# Tuning an antibody against acylphosphatase, step by step

Target, acylphosphatase: MTRRVRALVSGDVQGVGYRWFVRGRAQERGLGGSATNLADGRVEVVLEGPDDDVLAVLRGLTGPDAAGRPTGADVVDEDPQSESGFRTG

Starting antibody Fv: VH: EVQLVESGGGLIQPGGSLRLSCAASGLIVSLYAMSWVRQAPGKGLEWVSVLKSDGSTYYAGSVKGRFTISRDNSKNTLYLQMNSLRAEDTAVYYCARLNMRSTIDVWGQGTTVTVSS VL: DIQMTQSPSSLSASVGDRVTITCRASQSIGTSLNWYQQKPGKAPKLLIYAASNLASGVPSRFSGSGSGTDFTLTISSLQPEDFATYYCQQLDSSGRATFGPGTKVDIK

Co-folded model of the target and the binder:
């Protein structure tokens, strides 16, 4: 089943390789989506793909191996958009 | 496939204690604000407590000092420790997920707590 | 503390009727107002968020409007599956919530 999530990740996550970290984890599992720096200092992460793969990447977004110092997230499920490839911005 | 399943309800005397559990599947409890909402027989919905992803907690005035919300991330489970129970705590207790749009978008089926002599 | 009221407390209606339920907050809450539907023996279900936005999968016969203190849920053409209790709810930035007392919609 295809799942799409949007997460706003808080903490020291800009300018520390966090978006590149997320892209790598998403690409390992073939997920579509994006990681985008927001003006308020958070990173917006979108992940789309199989349920188990999306959950695996989500679990790592604030985990000990994450670049920077993520402190938390706000997440919402969205309807799938048939997105392929992973973008950073 | 997102699911919240409450357990731990039952019949208890006034002054007693219970711990409710909420097992989550298809979601990671630590990434959401998680809440308890209760409904007394024949009554409306009453918010009880919230645990935010950053660990901060808030309680309704009617339960503050008696109830404690917590989670165990390794078990992907939310808890409500209820102490000094009173008759007015009798209700169905729902586990609930809050999303970034400030809505409760996933509810459990509820577990019943009855506080009676 | 914000108090929420709903009107009417109950109503009877026929399939096809237009139904309007109102919710009032004791102080302005902007558009931070959600609507939930609950059927007997079931958990509530989100219908409307931020006063006017339909949640995913909710039929277009449901609509919400209002801002500030006065809010309305409308069902344009009542269906058999819409007989339920409807709750409005505000939620503040800390995650504290207040529900209205509910409006029961029964079959006439």
């Amino acid at each position: 089943m295809t799942r799409r999530v949007r997460a706003l990740v808080s903490g020291d996550v800009q300018g520390v390789g966090y978006r590149w970290f997320v892209r790598g984890r998403a690409q390992e599992r073939g997920l579509g989506g994006s990681a985008t720096n927001l003006a308020d200092g958070r990173v917006e992460v979108v992940l789309e793909g199989p349920d188990d793969d999306v959950l695996a990447v989500l679990r790592g977004l604030t985990g000990p191996d994450a670049a920077g110092r993520p402190t938390g997230a706000d997440v919402v499920d969205e309807d799938p958009q048939s997105e392929s490839g992973f973008r950073t911005g | 496939e997102v699911q919240l399943v409450e357990s731990g309800g039952g019949l208890i005397q006034p002054g007693g204690s219970l711990r409710l559990s909420c097992a989550a599947s298809g979601l990671i409890v630590s990434l959401y604000a998680m809440s308890w909402v209760r409904q007394a027989p024949g009554k409306g919905l009453e918010w009880v407590s919230v645990l935010k992803s950053d660990g901060s907690t808030y309680y309704a005035g009617s339960v503050k000092g008696r109830f404690t919300i917590s989670r165990d991330n390794s078990k992907n489970t939310l808890y409500l420790q209820m102490n000094s129970l009173r008759a007015e705590d009798t209700a169905v207790y729902y586990c609930a997920r809050l999303n970034m749009r400030s809505t409760i978008d996933v509810w459990g089926q509820g577990t019943t707590v009855t506080v009676s002599s | 503390d914000i108090q929420m009221t709903q009107s009417p407390s109950s109503l009877s209606a026929s399939v096809g009727d237009r139904v309007t339920i109102t919710c009032r907050a004791s102080q302005s809450i902007g558009t931070s107002l959600n609507w939930y539907q609950q059927k007997p023996g079931k958990a509530p279900k989100l219908l409307i968020y931020a006063a006017s936005n339909l949640a995913s999968g909710v039929p277009s016969r449901f609509s919400g409007s209002g801002s500030g203190t006065d809010f309305t849920l409308t069902i344009s053409s009542l269906q058999p599956e819409d007989f339920a209790t409807y709750y409005c709810q505000q939620l503040d930035s800390s995650g504290r919530a207040t529900f209205g007392p509910g409006t029961k919609v029964d079959i006439k």

The site spans a helix bearing Leu58 and Arg59, a strand running from Ala73 to Glu78, and nearby Arg3. It mixes hydrophobic side chains, acidic ones and exposed backbone.

All structures and effects here come from a prediction model, and no binding was measured. Antibody residues are labelled VH or VL and numbered sequentially along each chain; unlabelled residues belong to the target. Each step is compared with the baseline, the best design so far.

## 1. What does VH Met100Ile do?

VH Met100 lies against Arg6, Leu8, Asp74, Val75 and Val76, and its backbone hydrogen-bonds with that of Val75.

Prediction: The variant is far less likely to bind, and the model cannot place it confidently. Isoleucine branches right beside the backbone, which may crowd this close approach to the strand.

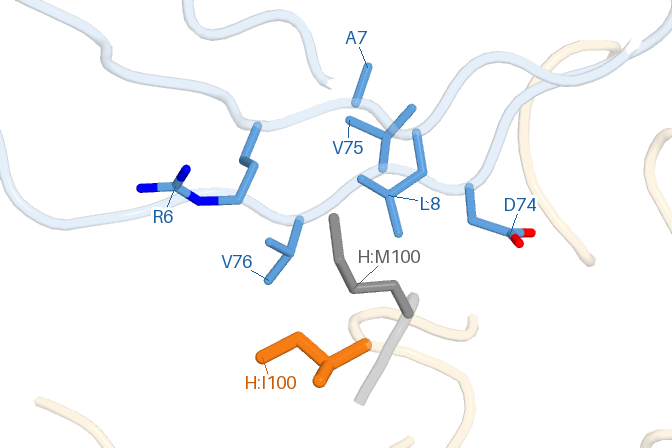
VH Met100Ile overlaid on the earlier pose near Arg6, Leu8 and Val75, with the old side chain gray, the new one orange and target residues blue. Only one of the repeated predictions is pictured each time, with dashes for its possible hydrogen bonds; some don't hold up in repeat predictions, and the text doesn't count them.

## 2. How does VH Arg101Asp fare?

VH Arg101 touches Val76 and forms a salt bridge with Glu78.

Prediction: Reversing the charge is predicted to be very harmful, leaving no reliable pose. Asp77 and Glu78 probably repel the new carboxylate.

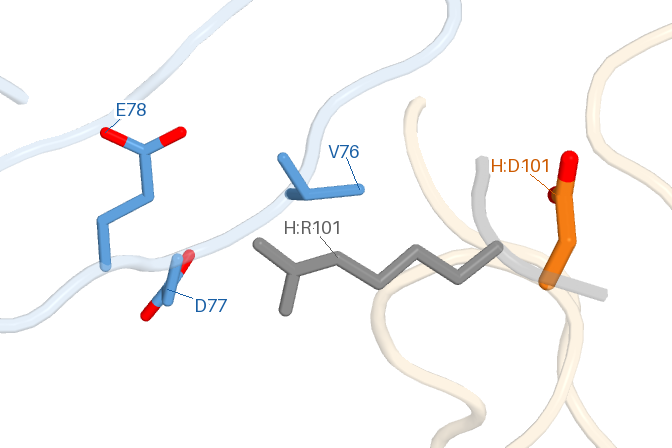
VH Arg101Asp beside Val76, Asp77 and Glu78.

## 3. What about VH Met100Phe?

A ring replaces the methionine spanning Arg6, Leu8 and Asp74 to Val76.

Prediction: The model finds this harmless but no better, so the baseline stays. The ring covers the same residues without the backbone hydrogen bond. New contacts, VH Leu31 with Val75 and VH Ser53 with Asp74, may compensate, though VH Arg101 now approaches the like-charged Arg6.

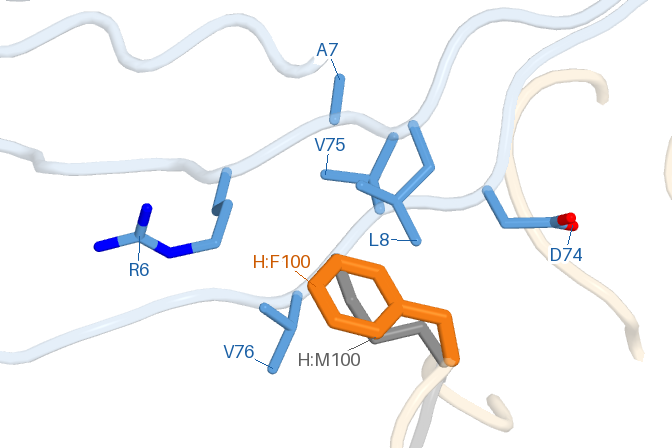
VH Met100Phe among Arg6, Leu8, Asp74, Val75 and Val76.

## 4. What follows from VH Ile28Asp/Tyr32Leu/Ser53Ala?

VH Ile28 rests on Leu58 and Arg59, VH Tyr32 touches Val75, and VH Ser53 hydrogen-bonds to the Ala73 backbone.

Prediction: Binding becomes much less likely, by the model, and the pose is uncertain. A charge against Leu58 could be costly, but the three effects cannot be separated.

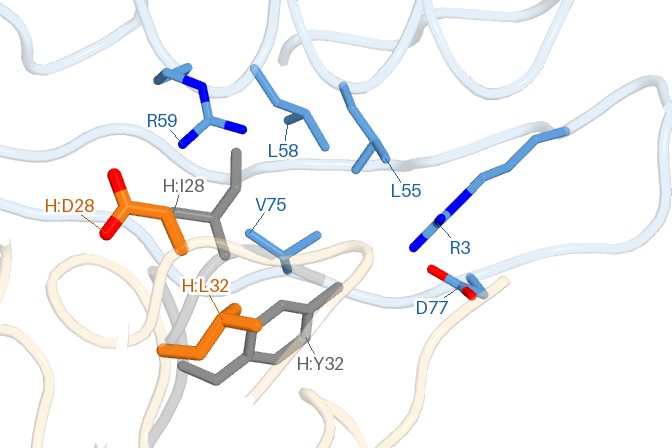
VH Ile28Asp/Tyr32Leu overlaid on the earlier pose near Leu58, Arg59 and Val75.

## 5. And VH Ile28Thr/Tyr32Asn/Met100Phe?

The residues touching Leu58, Arg59 and Val75 from CDR-H1 become smaller and polar, alongside the ring from step 3.

Prediction: The trio is predicted to be very harmful, with no convincing complex. VH Met100Phe was harmless alone, so suspicion falls on lost hydrophobic packing at VH 28, VH 32 or both.

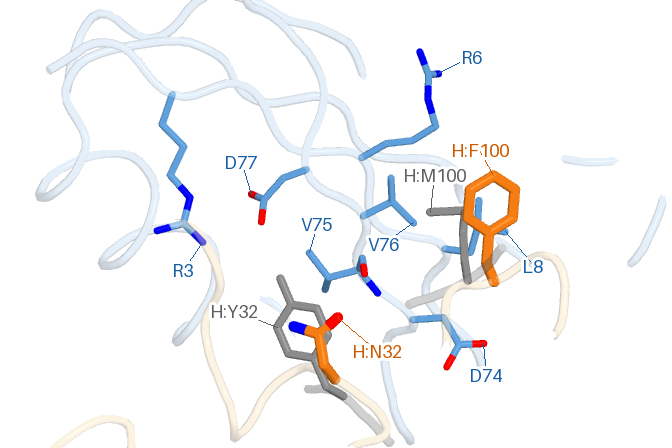
VH Tyr32Asn/Met100Phe near Arg3, Arg6, Leu8 and Val75.

## 6. Does VH Leu27Ile matter?

VH Leu27 only grazes Arg3 and Leu55.

Prediction: The model rates binding far less likely and settles on no pose. Such faint contacts do not explain this; perhaps leucine supports the loop's shape.

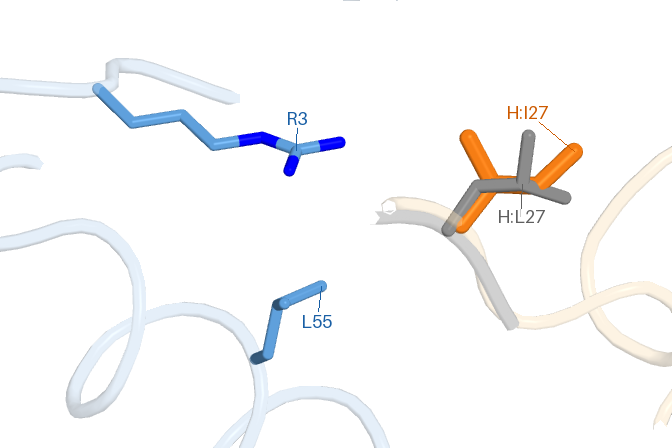
VH Leu27Ile near Arg3 and Leu55.

## 7. What happens with VH Met100Arg?

A positive charge replaces the methionine that covers Arg6, Leu8 and Asp74 to Val76.

Prediction: This is predicted to be helpful and becomes the baseline. VH Arg100 keeps only the Val76 contact, while VH Leu31 takes over the backbone bond with Val75 and packs against it and Ala73. The VH Ser53 bond to Ala73 and the VH Arg101 salt bridge disappear. The rearranged fit, with a flexible cation near an acidic stretch, may explain the gain.

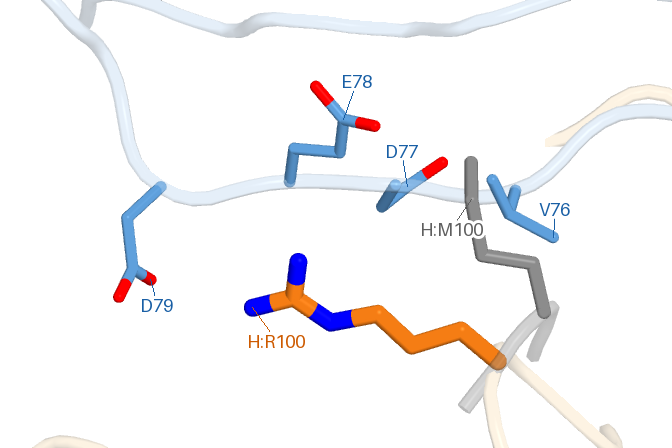
VH Met100Arg near Val76, Asp77, Glu78 and Asp79.

## 8. What does VH Gly26Ala change?

VH Gly26 hydrogen-bonds to Arg3 through its backbone.

Prediction: The methyl group is harmless, by the model, and the baseline stands. The bond survives, presumably because it needs no side chain, although VH Ser53 stops packing against Asp74.

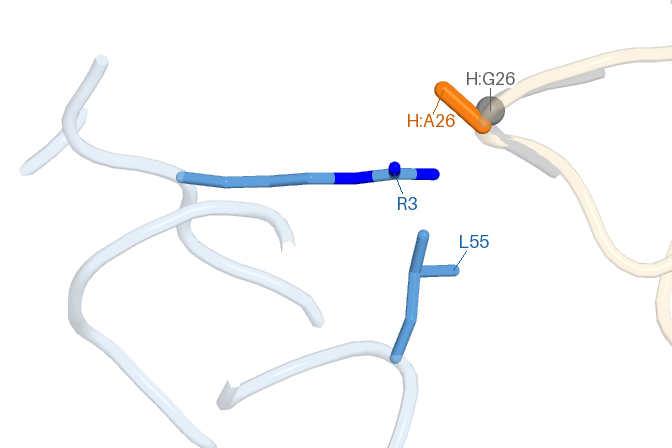
VH Gly26Ala near Arg3 and Leu55.

## 9. How does VH Asn99Asp fare?

VH Asn99 sits against Val76 and Asp77 and hydrogen-bonds to the Asp77 backbone.

Prediction: The substitution is predicted to be very harmful, and no dependable pose emerges. Aspartate has a similar shape but lacks the amide's hydrogen-bond donor and probably repels Asp77.

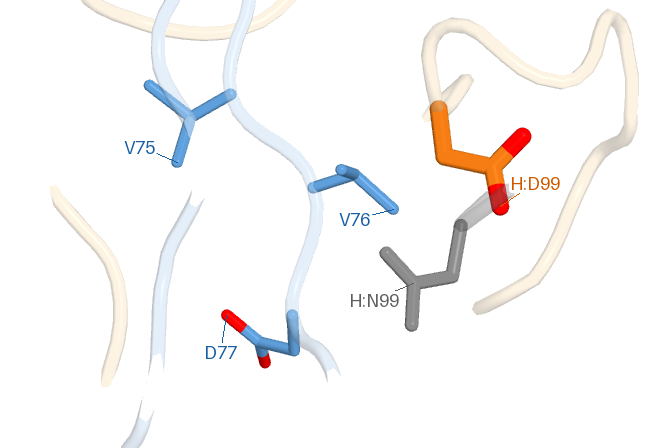
VH Asn99Asp beside Val75, Val76 and Asp77.

## 10. What about VH Asn99Ile?

The same amide, nestled against Val76 and Asp77, gives way to a hydrophobic side chain.

Prediction: This variant is also much less likely to bind, by the model, which cannot place it with confidence. Isoleucine adds no charge, so the missing amide is a plausible common cause.

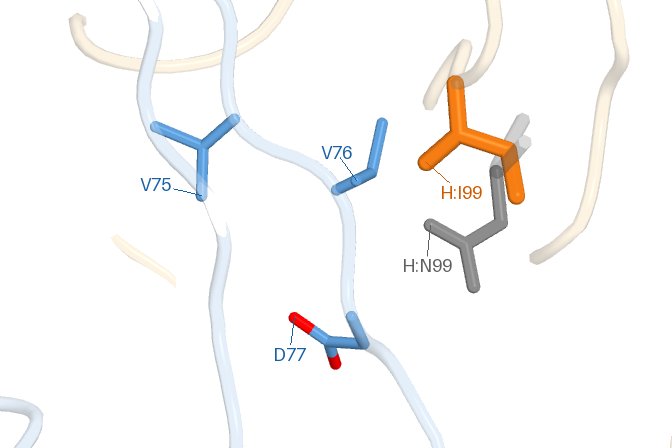
VH Asn99Ile beside Val75, Val76 and Asp77.

## 11. What comes of VH Ser53Asn/Asn99Tyr/Arg100Tyr?

VH Ser53 now hydrogen-bonds to Asp74, VH Asn99 holds Val76 and Asp77, and VH Arg100 touches Val76.

Prediction: Together these are predicted to be very harmful, with the pose unresolved. Losing VH Asn99 may suffice, though the other substitutions could contribute.

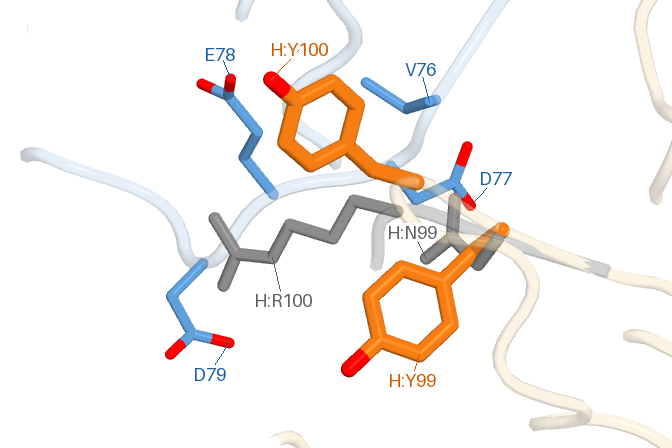
VH Asn99Tyr/Arg100Tyr overlaid on the earlier pose near Val76 to Asp79.

## 12. What does VH Arg97Glu do?

VH Arg97 forms a salt bridge with Asp77 but also sits near the positive Arg3.

Prediction: The design is more likely to bind, by the model, and becomes the baseline. VH Glu97 makes no lasting target contact. VH Arg101 regains Glu78 and VH Ser53 regains the Ala73 backbone, while VH Asn99 releases Asp77 and VH Leu31 leaves Ala73. Relieved repulsion from Arg3 may contribute, but these trades give no clear explanation.

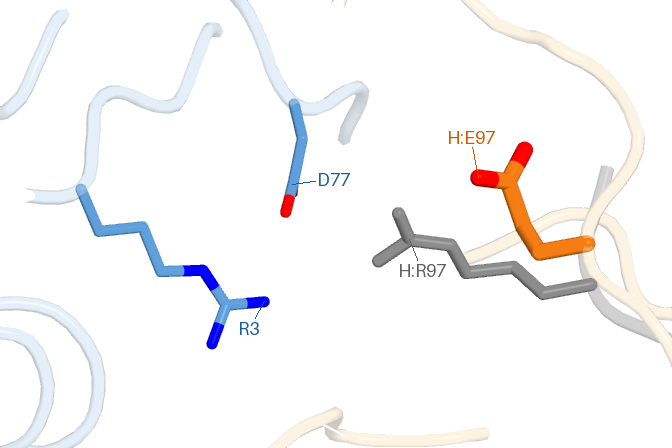
VH Arg97Glu near Arg3 and Asp77.

## 13. And VH Leu31Phe?

VH Leu31 meets Val75 through both packing and a backbone hydrogen bond.

Prediction: Phenylalanine is predicted to be helpful and is carried forward. It keeps both interactions and also reaches Thr62 and Ala73, probably filling the space between helix and strand more fully. VH Thr103 gains contacts with Asp77 and Glu78, while VH Tyr32 stops packing on Val76 and Asp77, and VH Ser53 loses its Ala73 bond.

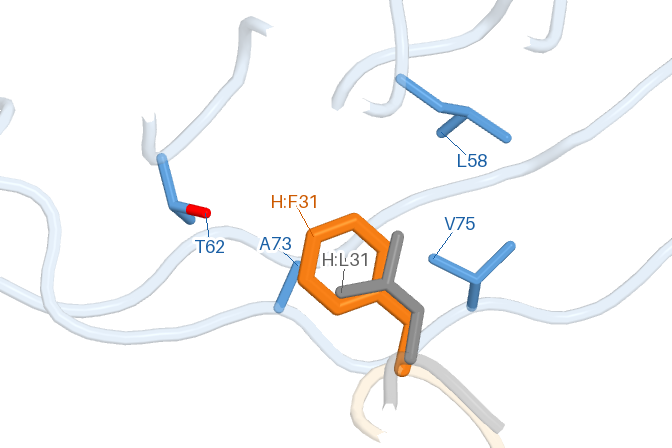
VH Leu31Phe among Leu58, Thr62, Ala73 and Val75.

## 14. What follows from VH Met34Ile/Glu97Arg/Arg101Pro?

Neither VH Met34 nor VH Glu97 steadily touches the target, and VH Arg101 now merely brushes Asp77.

Prediction: The model finds the combination helpful, making it the baseline. VH Arg97 recovers its Asp77 salt bridge, despite nearby Arg3. VH Asn99 re-engages Asp77 and VH Arg100 meets Val76, while VH Thr103 and VH Ile104 lose contacts. VH Ile34 and VH Pro101 make no lasting contact and may instead shape the loops. No single substitution can take the credit.

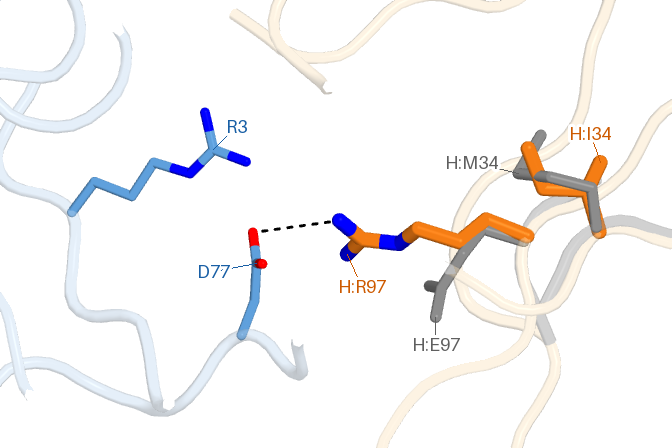
VH Met34Ile/Glu97Arg, with Arg3 and Asp77 of the target.

## 15. Does VH Tyr32Phe matter?

VH Tyr32 leans on Val75 and hydrogen-bonds to Arg3 and Asp77.

Prediction: Removing the hydroxyl is predicted to be harmful, so tyrosine stays. The ring keeps Val75 but loses both bonds, perhaps leaving a bulky nonpolar group beside two charges.

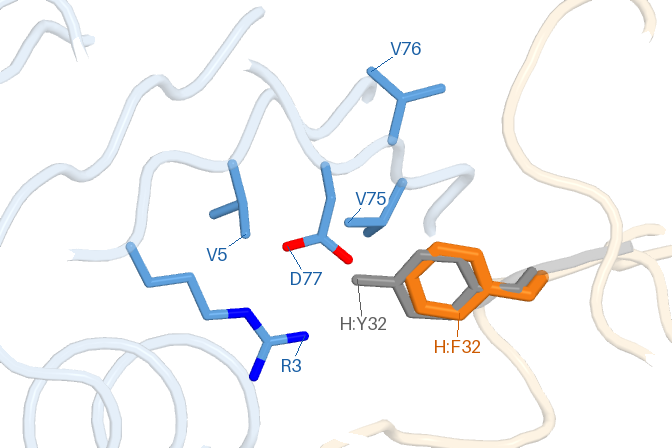
VH Tyr32Phe near Arg3, Val75 and Asp77.

## 16. What about VH Tyr32Val?

A small side chain replaces the tyrosine linking Arg3, Val75 and Asp77.

Prediction: By the model, binding is about as likely as before, and the baseline holds. Valine only skims Val75, and VH Ser53 loses its packing against Asp74. Lost hydrogen bonds alone therefore cannot explain step 15. Possibly valine lets water reach charges that phenylalanine would cover.

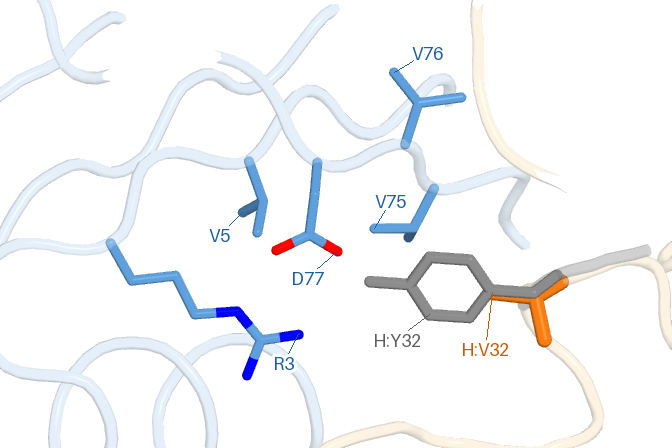
VH Tyr32Val near Arg3, Val75 and Asp77.

## The resulting design

The best design comes from step 14 and carries VH Leu31Phe/Met34Ile/Met100Arg/Arg101Pro, with VH 97 back at arginine. By the model, it is far more likely to bind than the start, and its interface is confidently placed.

Final antibody Fv: VH: EVQLVESGGGLIQPGGSLRLSCAASGLIVSFYAISWVRQAPGKGLEWVSVLKSDGSTYYAGSVKGRFTISRDNSKNTLYLQMNSLRAEDTAVYYCARLNRPSTIDVWGQGTTVTVSS VL: DIQMTQSPSSLSASVGDRVTITCRASQSIGTSLNWYQQKPGKAPKLLIYAASNLASGVPSRFSGSGSGTDFTLTISSLQPEDFATYYCQQLDSSGRATFGPGTKVDIK

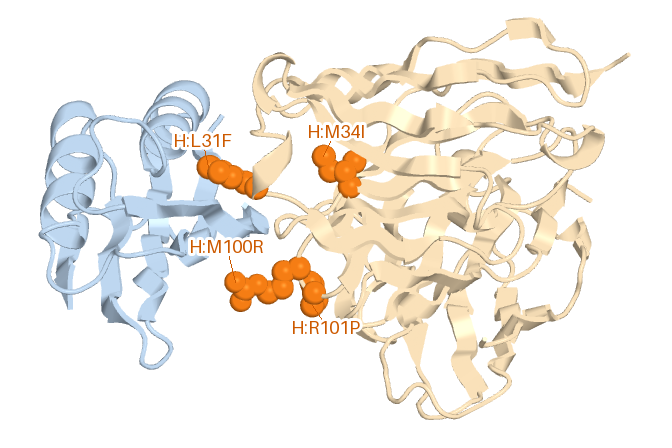
The final complex, with the target pale blue, the antibody pale orange and side chains that differ from the start as orange spheres.

## What this target wants

The predictions favor hydrophobic CDR-H1 side chains against the helix. VH Ile28 covers Leu55, Leu58 and Arg59, while aromatic VH Phe31 reaches Leu58, Thr62, Ala73 and Val75 and pairs with the Val75 backbone.

Along the strand, they favor polar partners: VH Ser53 for Asp74, the VH Asn99 amide for the Asp77 backbone, and VH Arg100, which lies on Val76 and forms a salt bridge with Glu78 in the final model. VH Arg97 pairs with Asp77, although glutamate was preferred there in an earlier background. VH 32 accepts tyrosine or valine, and VH 26 reaches Arg3 with either glycine or alanine.

The model argues against aspartate at VH 99 or VH 101, isoleucine at VH 27, VH 99 or VH 100, and phenylalanine at VH 32. Polar replacements at VH 28 also look risky, though they were tried only in combinations.